Designing a nanobody against a Pandoraea head-tail joining protein

The site on this head-tail joining protein from Pandoraea posed a mixed chemical problem. Aromatic and aliphatic side chains lay among arginines, aspartates and exposed backbone, so a binder had to cover greasy surface without leaving polar groups unpaired. All structures and binding outcomes here were predicted, and none was measured.

Target sequence: MPLDPSRFFEAFARHGLLDEAVVTLAGNVQPLEPVQVRFWQPDQPILGGKVIATSYGMEFQTADLPGLAKGAKVVIAGVTYTVARVPTKIDNGFFSHADLQK

Starting nanobody: QVQLVESGGGLVQAGGSLRLSCAASRRIDNLNKMAWFRQAPGKEREFVAKIYWSNGYTTYGDSVKGRFTISRDNAEYLVYLQMDSLKPEDTAVYYCAAVELDYSGGRITLKDYWGQGTQVTVSS

Numbering runs sequentially along each chain, without an antibody scheme. Every edit was made in the binder, on the best design so far, called the template.

Trial 1 combined I108Y and D112E in CDR3. I108 had rested against target W40 and A53, while D112 formed salt bridges with target R14 and R38 and touched L17. Computed binding went down. No reliable pose emerged, and either larger side chain could have been responsible.

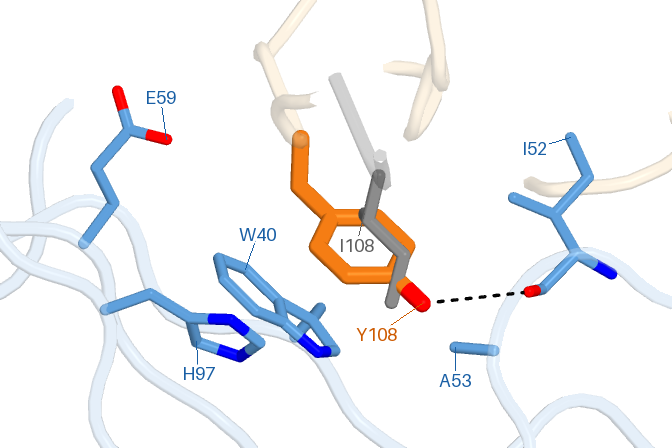
I108Y near target W40, I52 and A53, with the old side chain gray, the new one orange and target residues blue. Dashes in these pictures mark polar contacts in a single prediction; a bond that most other predictions lack is treated as absent in the text.

Trial 2 made L110D alone, replacing a CDR3 leucine that lay against target R38 and W40. Predicted affinity decreased sharply, and the binder could not be placed with confidence. In this template, a possible attraction to arginine apparently did not repay the lost hydrophobic cover.

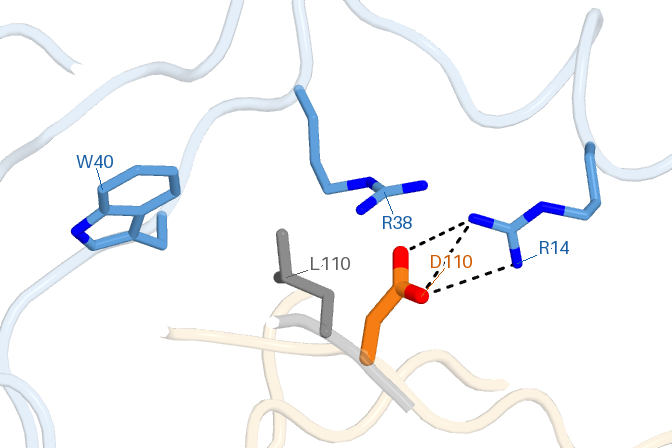
L110D beside target R14, R38 and W40.

Trial 3 paired L110D with D112E, changing both of the residues that met target R38. The variant was a far poorer predicted binder, with no dependable pose. Lengthening the neighboring acid did not rescue the aspartate.

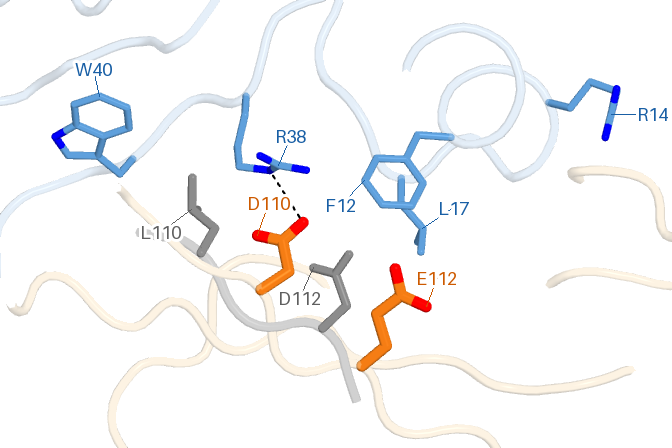
D112E and L110D with target R14, L17, R38 and W40.

Trial 4 introduced N32Y in CDR1, where asparagine had hydrogen-bonded to the backbone of target F39. Computed binding fell steeply and the pose became uncertain. A bulky ring was probably a poor substitute for a small amide so near the target's main chain.

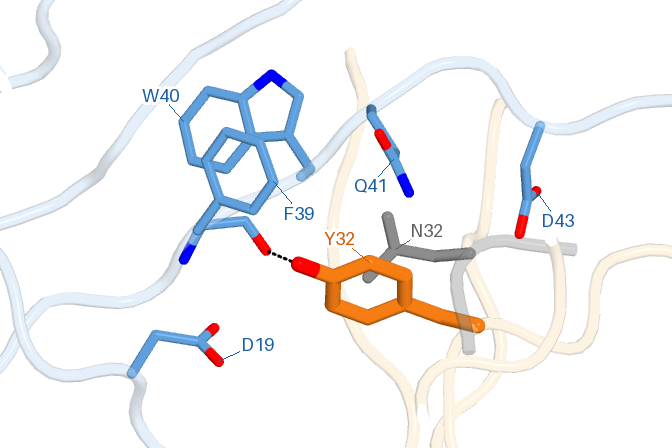
N32Y near target F39, W40 and Q41.

Trial 5 made D112N, removing the charge that paired with target R14 and R38 while keeping the shape. It came out behind in the prediction. The asparagine only grazed target F12, L17 and R38, and binder V99 lost contact with L17. This suggested that the charge helped seat CDR3.

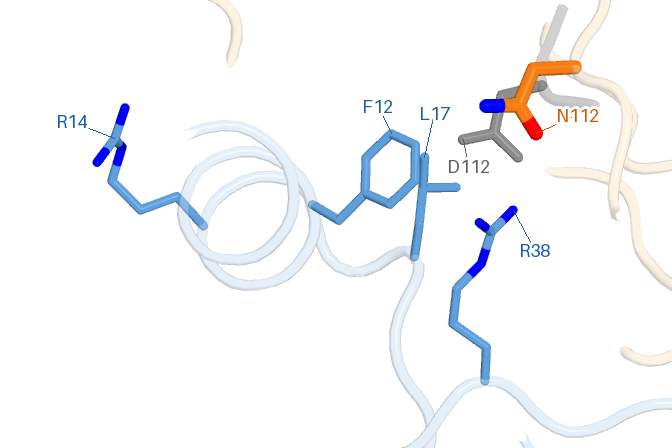
D112N with target F12, R14, L17 and R38.

Trial 6 joined I108Y, L110D and D112E, altering the stretch that covered target W40, A53, R38 and R14. Predicted affinity decreased greatly. Without a trustworthy pose, the loss could not be divided among the edits.

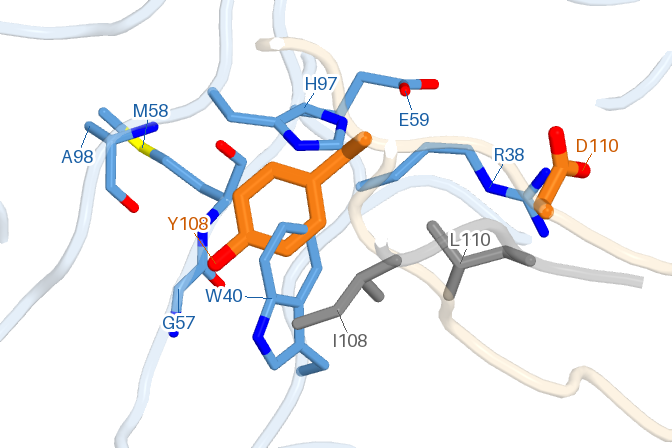
I108Y and L110D, laid onto the earlier design's pose, near target R38, W40 and H97.

Trial 7 combined K50Y in CDR2 with Y103F in CDR3. Binder K50 had bonded to the backbone of target L18 and paired with D19, and Y103 had touched target I52. The result was a much poorer predicted binder with no settled pose. Losing the lysine's charge seemed the likelier cause, though neither edit was tested alone.

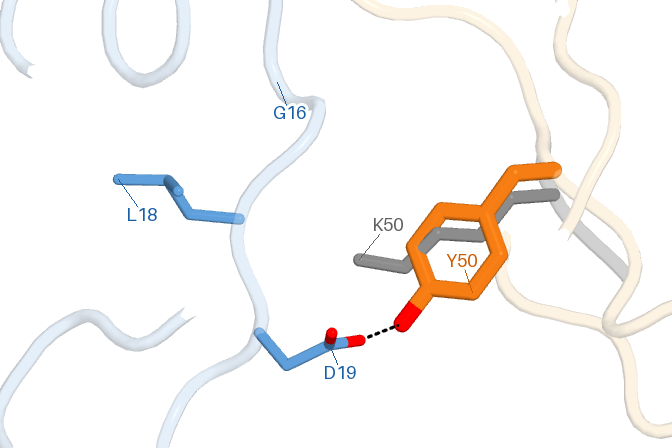
K50Y beside target G16, L18 and D19.

Trial 8 made A97K and R107G. Binder A97 had only brushed target L17, whereas R107 lay against target I90 and formed a salt bridge with D91. Computed binding went far down, leaving no credible pose. The lysine may have crowded the base of CDR3, or the glycine may have loosened the loop.

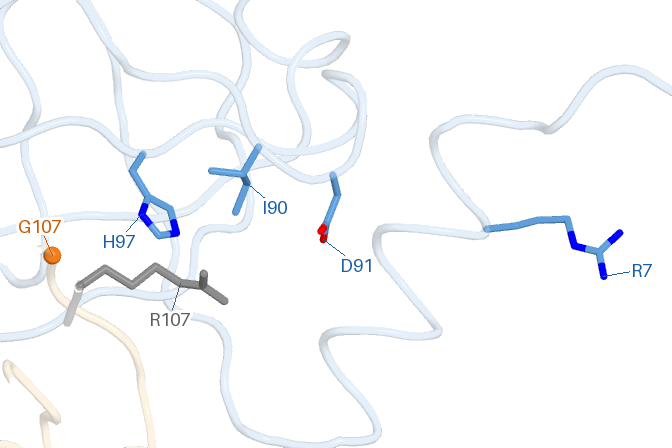
R107G near target I90, D91 and H97.

Trial 9 brought together N32E, I108N and D112E, at positions that had met the target's F39 backbone, its W40 and A53, and its R14 and R38, respectively. It came out far behind in the prediction and could not be reliably placed. A polar amide in place of isoleucine was one plausible cost among several.

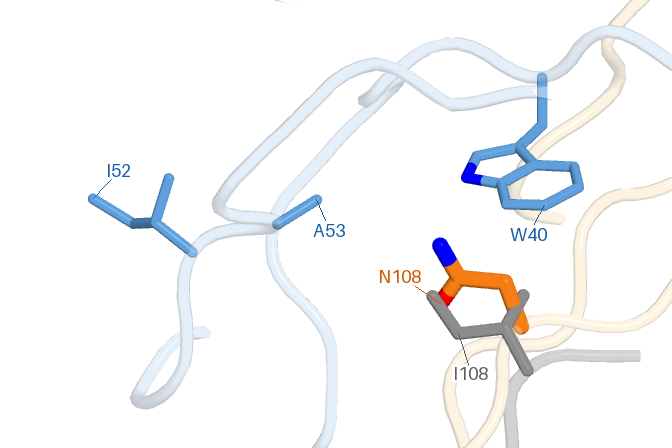
I108N with target W40, I52 and A53.

Trial 10 made R107V alone, giving up the arginine that reached target I90 and D91. Predicted affinity was about unchanged, and the template stayed. Valine made only glancing contact with target H97, and binder F47 lost touch with target G16. The salt bridge thus appeared dispensable, and its removal was unlikely to explain trial 8 by itself.

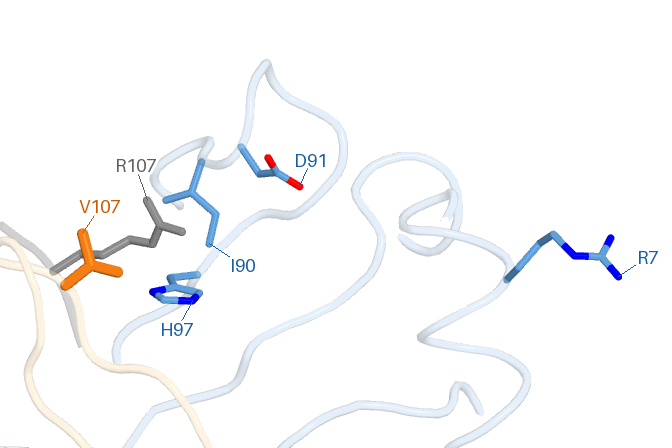
R107V near target I90, D91 and H97.

Trial 11 combined N32D, L101T and L110Y. N32 had bonded to the target's F39 backbone, both leucines had touched target W40, and L110 also met R38. Computed binding dropped heavily, with no convincing pose. Disturbing the aliphatic cover of W40 may have contributed, but no edit was isolated.

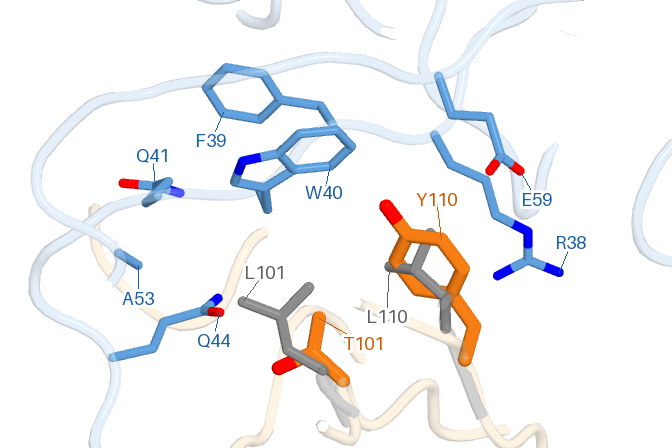
L110Y and L101T around target R38, W40 and Q41.

Trial 12 made G105Y at a CDR3 position with no lasting target contact. Predicted affinity increased, and this variant became the template. The tyrosine made no persistent contact either, so the contacts did not explain the gain. Replacing glycine may have restricted the loop to a useful shape.

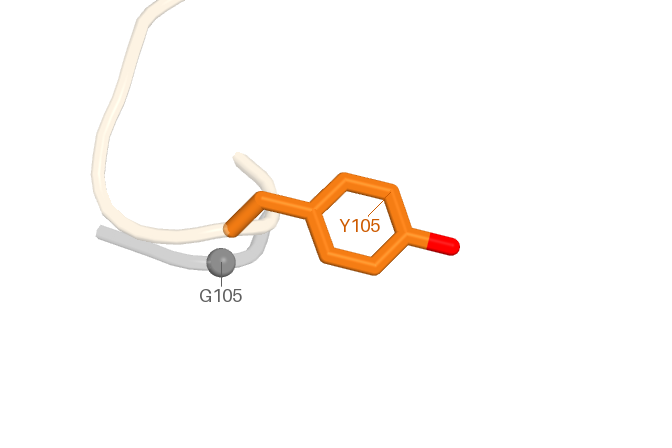
G105Y, with no target residue close enough to be drawn.

Trial 13 paired Y52V in CDR2 with D102E in CDR3. Binder Y52 had hydrogen-bonded to target D19 and lain against D19 and A77, while D102 skimmed target I52. The variant was a poorer predicted binder. Valine only grazed target Q41, and glutamate behaved much like the aspartate. Binder R27 and Y77 gained contacts at target L47 and I46, but N32 left target W40. Losing the tyrosine's ring and hydroxyl was the probable cost.

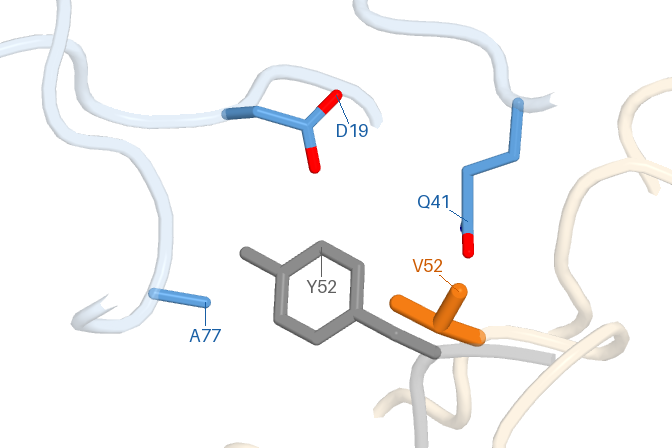
Y52V with target D19, Q41 and A77.

Trial 14 made I108Y alone, enlarging the side chain over target W40 and A53. It came out far behind in the prediction. The tyrosine kept those contacts, reached target I52 and made a backbone hydrogen bond to H97, while binder L110 gained target E59. However, binder R27, N30 and N32 lost contacts with target I46, K50 and W40, respectively. In this setting, the ring seemed to fit at the expense of CDR1.

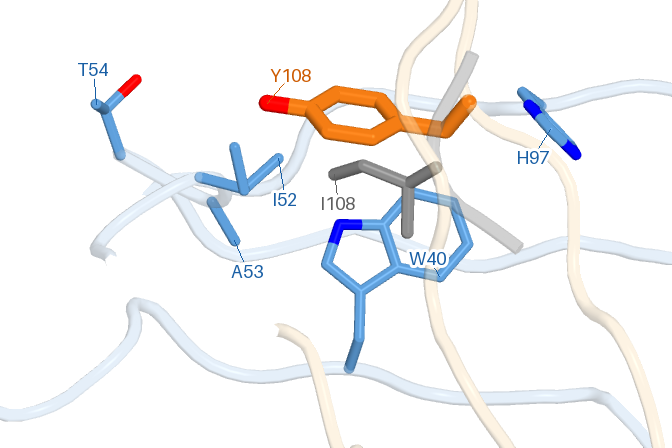
I108Y among target W40, I52, A53 and H97.

Trial 15 combined N32Q with S54G in CDR2. In this template, N32 bonded to the target's F39 backbone and touched W40, while S54 lay against target Q41 and bonded to it through the backbone. Computed binding went up, and both edits were carried forward. Glutamine kept W40 and bonded to the Q41 backbone instead, while glycine only brushed Q41. Binder Y57 gained target G78, and N30 lost target I52. Removing the serine may have made room for the longer amide, though the credit could not be split.

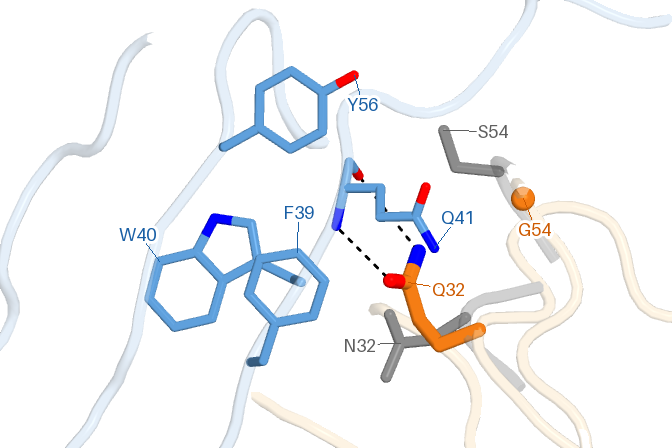
N32Q and S54G near target F39, W40 and Q41.

Trial 16 made Y57R and I108N. Binder Y57 had covered target A77 and G78, and I108 target W40 and A53. Predicted affinity decreased by a wide margin. Arginine retained only A77 and asparagine only W40, while binder Y52, L101 and R107 lost target A77, I52 and I90, respectively. More polar side chains probably suited these nonpolar patches badly.

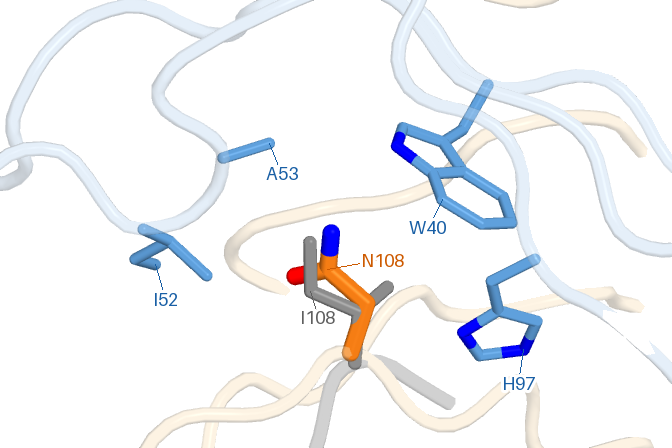
I108N with target W40, I52, A53 and H97.

Trial 17 combined E100A, I108Y and L110D. E100 had no stable target contact, I108 touched target W40 and A53, and L110 now touched only target R38. The variant came out ahead in the prediction and became the template. Y108 spread across target W40, I52, A53 and H97 and made a backbone hydrogen bond to R38. D110 formed salt bridges with target R14 and R38, while D112 kept R14 but gave up R38 and L17. Binder N30 regained target I52 and N55 bonded to the target's A77 backbone, although F37 lost target G16 and R107 approached the like-charged R38.

I108Y and L110D had each lowered computed binding alone, and had done so together alongside D112E. Keeping D112, shedding the nearby charge of E100, or inheriting the earlier edits may have let them fit here, but no variant separated these possibilities.

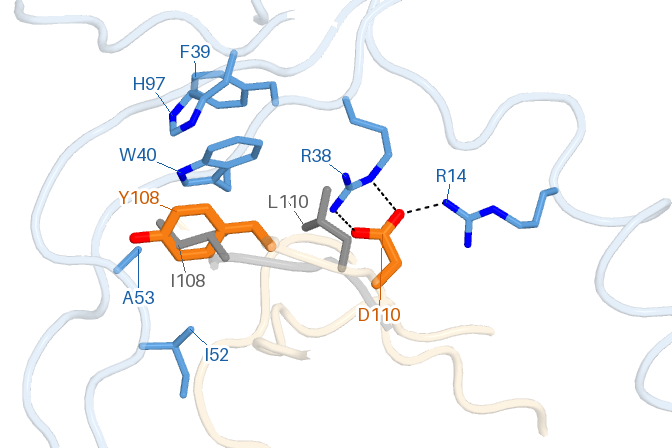
I108Y and L110D with target R14, R38, W40, I52, A53 and H97.

This last design was the best overall, carrying N32Q, S54G, E100A, G105Y, I108Y and L110D. It was a far better predicted binder than the start, with a confidently modelled interface.

Final nanobody: QVQLVESGGGLVQAGGSLRLSCAASRRIDNLQKMAWFRQAPGKEREFVAKIYWGNGYTTYGDSVKGRFTISRDNAEYLVYLQMDSLKPEDTAVYYCAAVALDYSYGRYTDKDYWGQGTQVTVSS

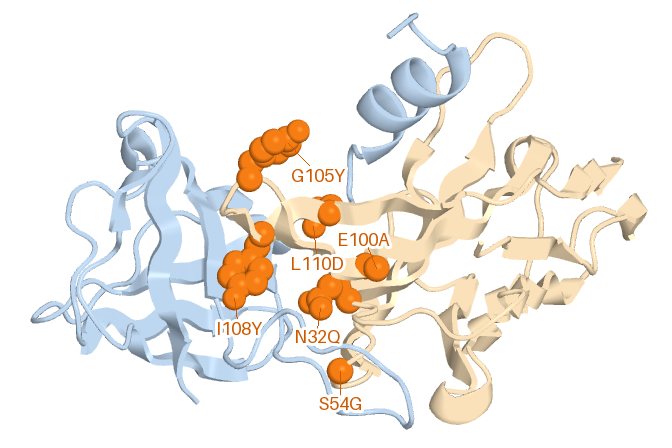
The final complex, with the target pale blue, the binder pale orange and side chains that differ from the start as orange spheres.

The predictions favored nonpolar cover for target W40, I52 and A53, supplied by binder L101 and Y108, and acidic side chains facing target R14 and R38, supplied by D110 and D112. They favored keeping binder K33, K50 and Y52 as hydrogen-bond donors around target G16 to D19, with F37 and V99 against L17 and Y57 over A77 and G78. An amide at binder position 32 suited the target's backbone, with glutamine favored alongside G54. Tyrosine at 105 helped without lasting contact, and arginine at 107 appeared optional. The predictions argued against neutralizing D112 or placing a ring at 32, and every variant carrying D112E or I108N fell behind. Tyrosine at 108 and aspartate at 110 were favored only together, with A100 and the earlier retained edits, so neither should be transferred alone.